# A nanobody against a Pseudomonas response regulator

Let's begin with a leucine. It sits at the end of a helix, just before a glycine and a tyrosine, on our target, a DNA-binding response regulator from an unclassified Pseudomonas. Our binder is a nanobody, and each design makes replacements in the template, the best design so far. Every structure and binding outcome here is a computer prediction, not a measurement.

The target, possibly a single domain: MQEREHTRKRPGRTTPREFEVLKLVLLGYSNKDIAQQLGISDYTARDHVSALLKKNQVKNRAQLIALHVSGSRKKKLEHPYI

The starting nanobody: QVQLVESGGGLVQAGGSLRLSCAASGRTSSTLATGWFRQAPGKEREFVAVVSRRGTITDYAHSVKGRFTISRDNAKNTVYLQMNSLKPEDTAVYYCAVLAAVSSELFFTYWGQGTQVTVSS

Co-folded model of the target and the binder:
Amino acid sequence: MQEREHTRKRPGRTTPREFEVLKLVLLGYSNKDIAQQLGISDYTARDHVSALLKKNQVKNRAQLIALHVSGSRKKKLEHPYI
Amino acid sequence: QVQLVESGGGLVQAGGSLRLSCAASGRTSSTLATGWFRQAPGKEREFVAVVSRRGTITDYAHSVKGRFTISRDNAKNTVYLQMNSLKPEDTAVYYCAVLAAVSSELFFTYWGQGTQVTVSS
Repeated sequence: MQEREHTRKRPGRTTPREFEVLKLVLLGYSNKDIAQQLGISDYTARDHVSALLKKNQVKNRAQLIALHVSGSRKKKLEHPYI
Repeated sequence: QVQLVESGGGLVQAGGSLRLSCAASGRTSSTLATGWFRQAPGKEREFVAVVSRRGTITDYAHSVKGRFTISRDNAKNTVYLQMNSLKPEDTAVYYCAVLAAVSSELFFTYWGQGTQVTVSS
């Protein structure tokens, strides 16, 4: 595998791994399900979820999903190009 | 692509109830969650409620908590919004939309046509 990235993380940017975990959380997967999907330990999955919650300054999964729905920024612009 | 069709809107007296439906078809496997939004004339569109695709996570706008319930029936690819104790300020066009990942970002990419809800006093 040639995944040798020196990520130049910008403040607030989501890494590829963080984004993968975020999608599973928003789908409604438990930490155990996330662990199974990603082939990692339950502990590691829990740590990823906790880190996402902390990074987004929310207390729980419901607040995490609400963060992505509370803005009105997604209108029609991205639809034509997908 | 995903197509969404809302139904169940109408005219109702204050204190009444309505149930909205959002039927999804197409490539629904890429969707993460379904939300309801509403827009009253002259106002910005606002979030109402959201449910994760697996049905395990829900959230609501403060203005509707305790009165509205979002749910889904995955066998029918349909999301519902049960609206109880309706008030005139709930009058709006209600839209359903699905959250999808696009280029490592999350967007409400697919929207229904909207269904009108009018609550008379």

Numbering runs sequentially along each chain rather than by an antibody scheme. The nanobody's binding loops are CDR1, CDR2 and CDR3.

## Around the target's Phe19 and Val69

We start with Ala33Ser in CDR1 and Ser104Tyr in CDR3. The alanine grazes target Ile65, and the old serine rests against target Phe19. Computationally, the binder carrying both compares very unfavorably with the template. No reliable pose emerges. Tyrosine may be too bulky here, but we cannot separate the replacements.

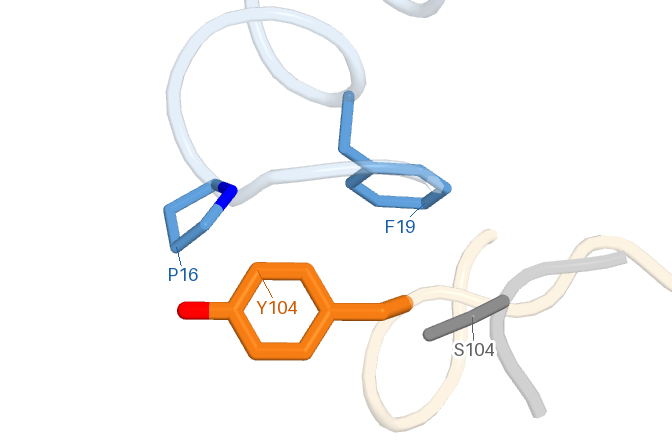
Ser104Tyr near target Pro16 and Phe19, with the old side chain gray, the new one orange and target residues blue. These views use one predicted model apiece and draw its polar contacts as dashes; the description keeps to bonds found in a majority of the models.

Next come Leu32Arg in CDR1 and Val50Trp in CDR2. The leucine lies against target Lys23 and Leu27, the valine against target Ile65 and Val69. With these on the binder, predicted binding is sharply down. Again there is no dependable pose. A positive charge beside a lysine could be responsible, as could a large ring in a valine's space.

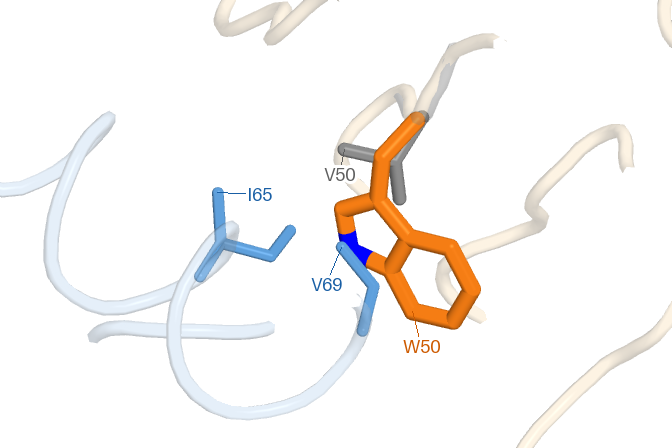
Val50Trp, laid onto the template's pose, beside target Ile65 and Val69.

Now take Ser30Gly in CDR1 and Glu105Asp in CDR3. The serine has no lasting contact, and the glutamate only brushes target Phe19. Modelled binding holds, and we keep the template. The pose shifts, but glycine stays free of the target and aspartate still skims Phe19, suggesting that both positions are peripheral.

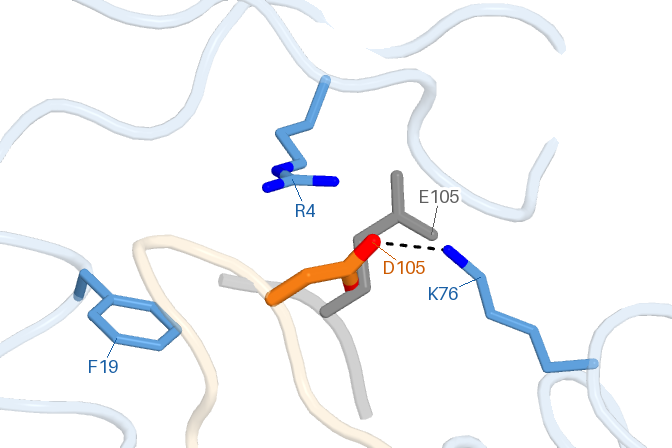
Glu105Asp with target Arg4, Phe19 and Lys76.

## The target's Leu27 and its surroundings

This design pairs Arg54His in CDR2 with Phe107Trp in CDR3. The arginine makes a backbone-to-backbone hydrogen bond with target Leu27, lies along target Leu27, Gly28 and Tyr29, and forms a salt bridge with target Asp33. The phenylalanine has no steady partner. Per the model, the pair probably impairs recognition severely. No pose is trustworthy. Histidine lacks arginine's reach and dependable charge, though the tryptophan could also be at fault.

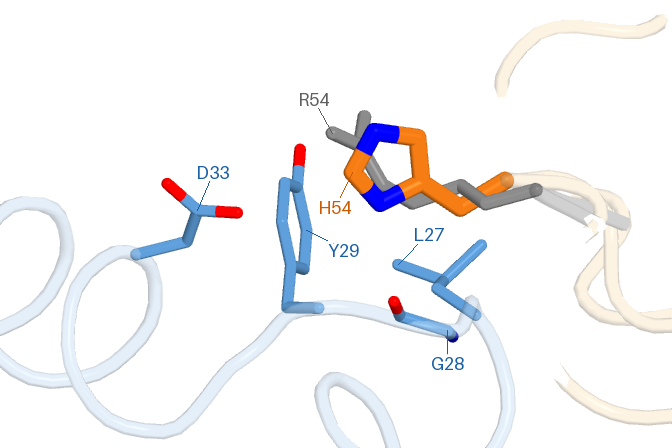
Arg54His with target Leu27, Gly28, Tyr29 and Asp33.

Consider Thr31Met in CDR1 with Val50Phe. The threonine just reaches target Leu27, and the valine sits on target Ile65 and Val69. Together they are expected to lower affinity. The new side chains keep the same partners, but the pose shifts: binder Leu99 and Leu106 gain target Leu26, while binder Ile57 loses target Arg61 and Ala62. Perhaps the ring pushes CDR2 out of place.

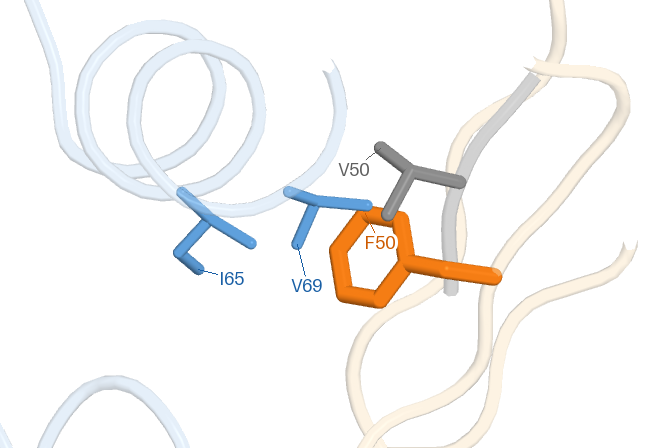
Val50Phe against target Ile65 and Val69.

Leu32Ile comes alone, changing the CDR1 residue that lies on target Lys23 and Leu27. Computationally, this binder compares favorably with the template and takes its place. Isoleucine keeps those contacts and adds target Leu26 in a shifted pose. It is similarly hydrophobic but branches nearer the backbone, which apparently suits the helix surface in this setting.

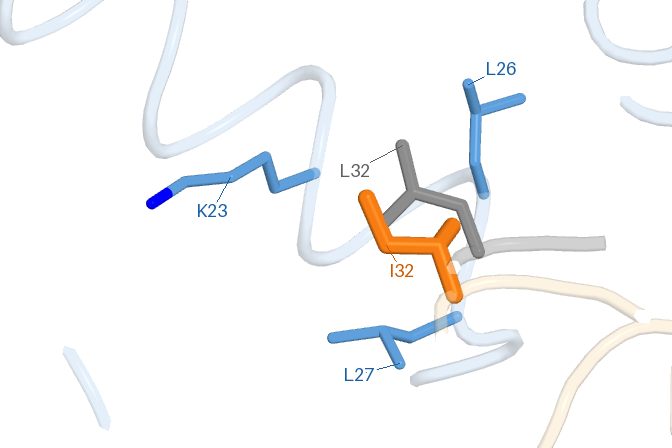
Leu32Ile with target Lys23, Leu26 and Leu27.

Then we have Arg54Trp, replacing the arginine that spans target Leu27 through Tyr29 and pairs with target Asp33. Predicted binding is down against the template. Tryptophan retains the backbone hydrogen bond and the contact with target Leu27 and Tyr29, and binder Ile57 gains target Leu26. But the ring gives up target Gly28 and the salt bridge. A flexible, charged side chain seems to follow this loop better.

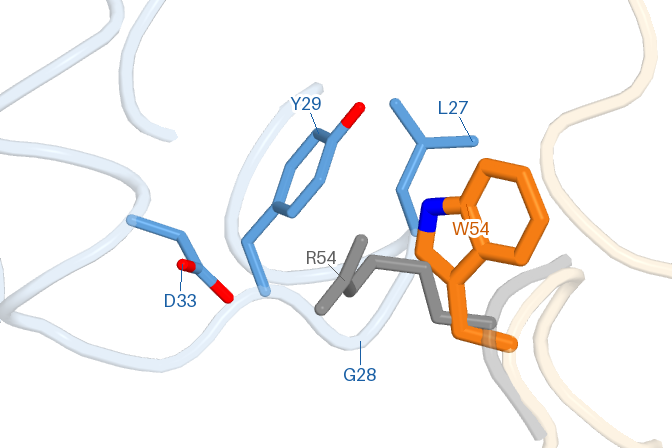
Arg54Trp beside target Leu27, Gly28, Tyr29 and Asp33.

## CDR3 and the target's His68

In CDR3 we meet Leu99Val and Phe107Leu. The old leucine only skims target Leu26, His68 and Ser72, and the phenylalanine now leans on target Lys75. Predicted binding improves, and both replacements enter the template.

The pose shifts. Valine settles on target His68 and Val69, and the new leucine on target Phe19, Leu22 and His68. In the binder's framework, Phe37 gains target Ser70 and Phe47 trades target Val69 for Ala66, which binder Val50 also reaches. Smaller side chains may let the surfaces sit closer, though neither replacement can claim the credit alone. Notice that binder Ala101 leaves target Phe19 and binder Arg54 loses its salt bridge, so that bridge looks dispensable.

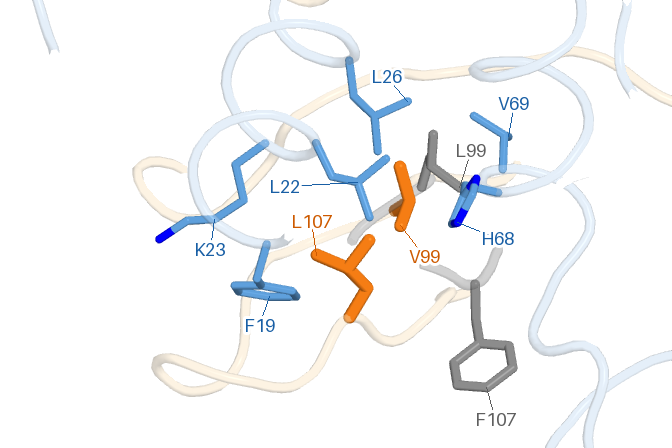
Phe107Leu and Leu99Val, with the old binder laid onto the new pose, among target Phe19, Leu22, Lys23, Leu26, His68 and Val69.

## CDR2 and the target's Gly28

Turn to Arg53Tyr and Thr56Ser. The arginine rests on target Leu27, and the threonine hydrogen-bonds to the backbone of target Gly28. Per the model, these probably leave recognition intact, and the template stays. Both interactions survive, presumably because a ring can substitute for arginine's hydrocarbon stem, and serine keeps a hydroxyl.

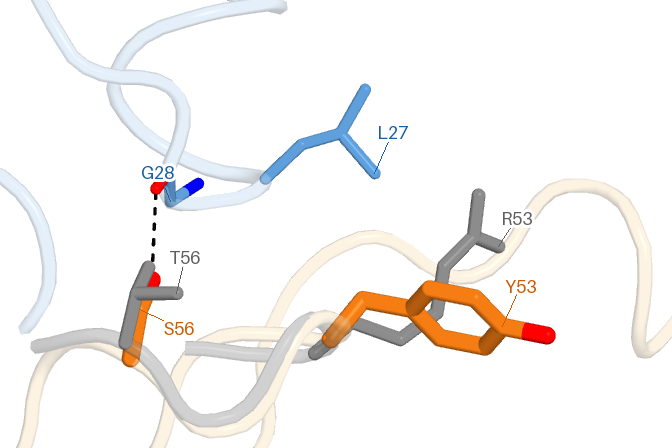
Arg53Tyr and Thr56Ser with target Leu27 and Gly28.

Next door, Ile57Thr changes a residue nestled against target Gly28, Arg61, Ala62 and Ile65. It is expected to lower affinity. Threonine keeps only Ala62 and Ile65 of those partners, and the return of binder Arg54's salt bridge does not compensate. This spot likely needs isoleucine's longer nonpolar reach.

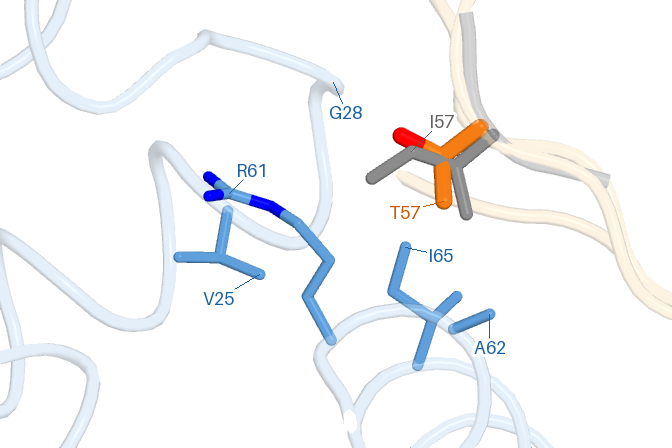
Ile57Thr among target Val25, Gly28, Arg61, Ala62 and Ile65.

Arg53Tyr returns, now with Ser52Thr. The serine lightly touches target Leu26, Leu27, Gly28 and Ile65, while the arginine lies on target Leu27. Computationally, this binder compares unfavorably with the template. Tyrosine keeps the arginine's partner, threonine presses on the serine's neighbors, and binder Ile57 loses target Gly28. Since the tyrosine is tolerated in its earlier pairing, crowding by the added methyl is plausible, though not isolated.

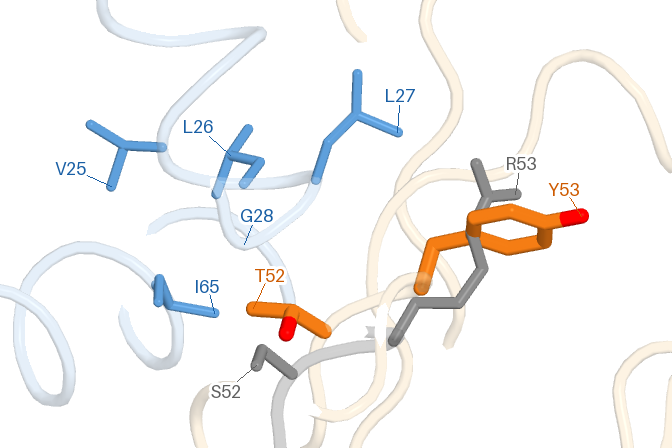
Ser52Thr and Arg53Tyr with target Val25, Leu26, Leu27, Gly28 and Ile65.

## Along CDR3 and across to CDR1

Here are Glu105Asp and Phe108Tyr. The glutamate brushes target Glu3, Arg8 and Phe19, and the phenylalanine has no stable contact in this template. Modelled binding holds, and neither replacement is kept. Aspartate grazes target Phe19 and tyrosine grazes target Tyr81, contacts probably too light to matter.

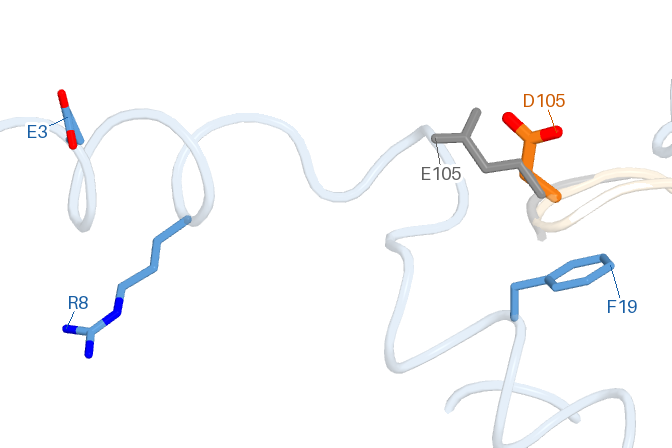
Glu105Asp with target Glu3, Arg8 and Phe19.

Now come Ser104Asn and Thr109Ile, both in CDR3. The serine just reaches target Phe19, and the threonine hydrogen-bonds to the backbone of target His68 and Val69. Per the model, the pair probably impairs recognition badly. The pose shifts, asparagine brushes target Phe19 and Lys23, and isoleucine makes only glancing contacts. Gains elsewhere, including binder Arg54's salt bridge, do not rescue it. Losing the hydroxyl that binds the end of the target helix is a likely cause, although asparagine may contribute.

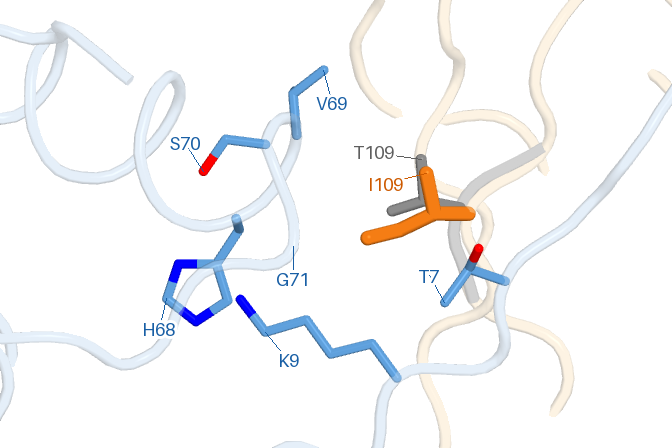
Thr109Ile, with the old binder laid onto the new pose, near target Thr7, Lys9, His68, Val69, Ser70 and Gly71.

The next design combines Ile32Leu with Glu105Asp. The isoleucine currently contacts target Leu26 and Leu27, and the glutamate still skims target Glu3, Arg8 and Phe19. Predicted binding is up, and this becomes the template. Leucine covers target Lys23 as well as Leu26 and Leu27, while aspartate only brushes target Phe19. Binder Val99 gains target Leu26, and binder Ile57 loses target Arg61.

So we have undone an earlier winning replacement. The aspartate's previous pairings leave predictions level, which points toward the leucine without proving it. The preferred shape at binder position 32 may have changed once CDR3 was altered.

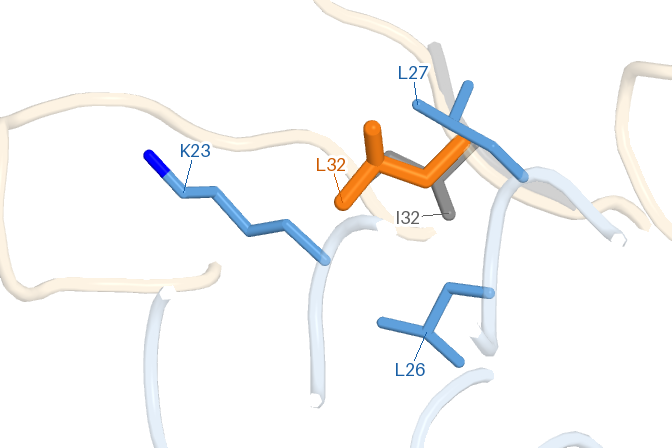
Ile32Leu with target Lys23, Leu26 and Leu27.

## The target helix from Ala62 to Ser70

Take Gly35Ile in CDR1 with Val50Phe. The glycine scarcely meets target Val69, and the valine sits against target Ile65, Ala66 and Val69. These are expected to lower affinity greatly. The binder adopts a different pose, with isoleucine on target Ile65 and phenylalanine on target Ala62 and Ile65. The added bulk probably prevents close seating, consistent with the other designs that enlarge binder position 50.

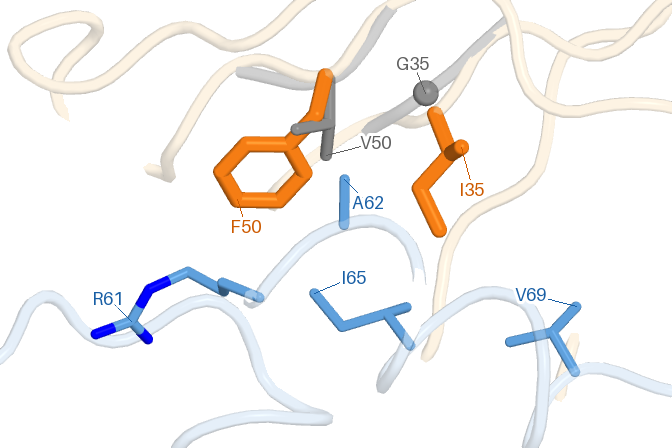
Val50Phe and Gly35Ile, with the old binder laid onto the new pose, beside target Arg61, Ala62, Ile65 and Val69.

Now consider Ser52Met and Phe108Ser. The old serine lightly touches target Leu26, Leu27, Gly28 and Ile65, and the phenylalanine has no steady partner. Computationally, this binder compares unfavorably with the template. Methionine presses against the same patch, the new serine hydrogen-bonds to target Thr7, and CDR3 gains backbone hydrogen bonds to target Arg8 and Arg10. But in the shifted pose, binder Val50 loses target Ala66, binder Thr56 its bond to target Gly28, and binder Ile57 target Ala62. As with threonine, a larger residue at binder position 52 may dislodge its neighbors.

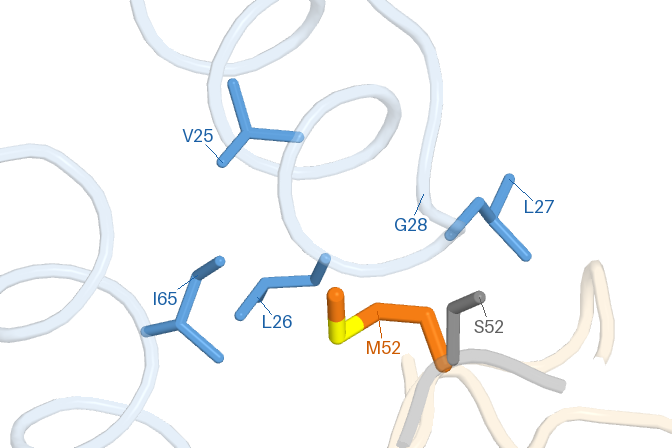
Ser52Met, with the old binder laid onto the new pose, among target Val25, Leu26, Leu27, Gly28 and Ile65.

In CDR3 we have Val99Gln and Thr109Trp. The valine contacts target Leu26, His68 and Val69, and the threonine hydrogen-bonds to the backbone of target His68, Val69 and Gly71. Predicted binding is steeply down. Both new residues bond to target His68's backbone, but the bonds to Val69 and Gly71 vanish, and glutamine abandons target Leu26 and Val69. As the pose shifts, binder Leu32 loses target Lys23 and binder Leu107 loses target Leu22. A polar group on a greasy patch, an oversized ring, or both could explain it.

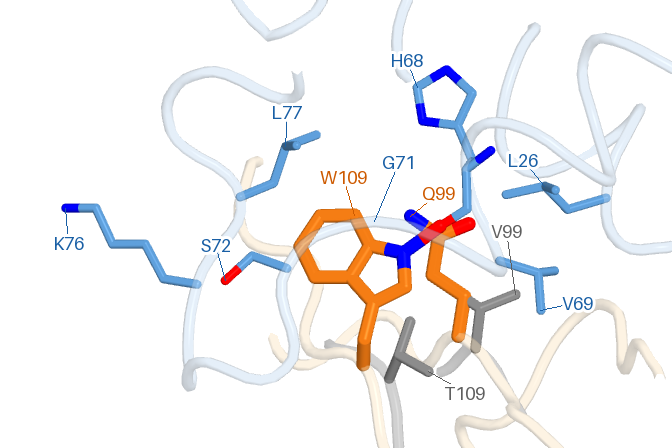
Thr109Trp and Val99Gln with target Leu26, His68, Val69, Gly71, Ser72, Lys76 and Leu77.

## The whole interface

The best design is the template made by Ile32Leu and Glu105Asp, and it is predicted to bind far better than the start. Its net replacements are Leu99Val, Glu105Asp and Phe107Leu.

Its sequence: QVQLVESGGGLVQAGGSLRLSCAASGRTSSTLATGWFRQAPGKEREFVAVVSRRGTITDYAHSVKGRFTISRDNAKNTVYLQMNSLKPEDTAVYYCAVVAAVSSDLLFTYWGQGTQVTVSS

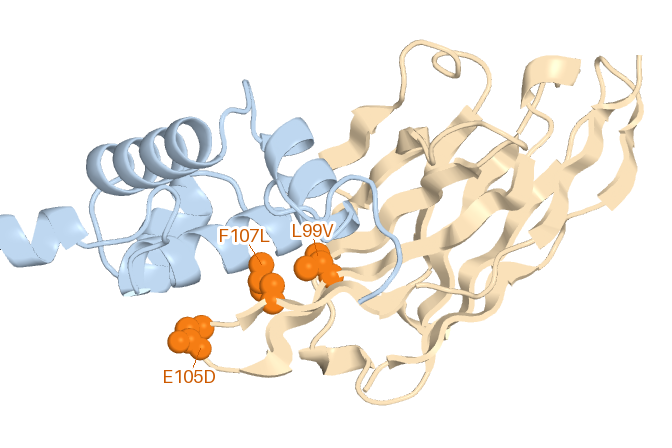
The final complex, with the target pale blue, the binder pale orange and side chains that differ from the start as orange spheres.

What does this target want? The predictions favor modest aliphatic side chains on its helices: binder Leu32 on target Lys23, Leu26 and Leu27, binder Val50 and Ile57 around target Ile65, binder Val99 on target Leu26, His68 and Val69, and binder Leu107 on target Phe19 and Leu22. They favor small hydroxyl-bearing residues where the target offers backbone, meaning threonine or serine at binder position 56 and threonine at 109, along with binder Arg54 against the loop after target Leu27.

They disfavor a shorter, polar residue at binder position 57 and an aromatic one at 54. On the weaker evidence of paired replacements, they also disfavor bulk at binder positions 35, 50, 52 and 109, positive charge at 32 and a polar side chain at 99. Extra contacts at the rim do not appear to make up for disturbing this central fit.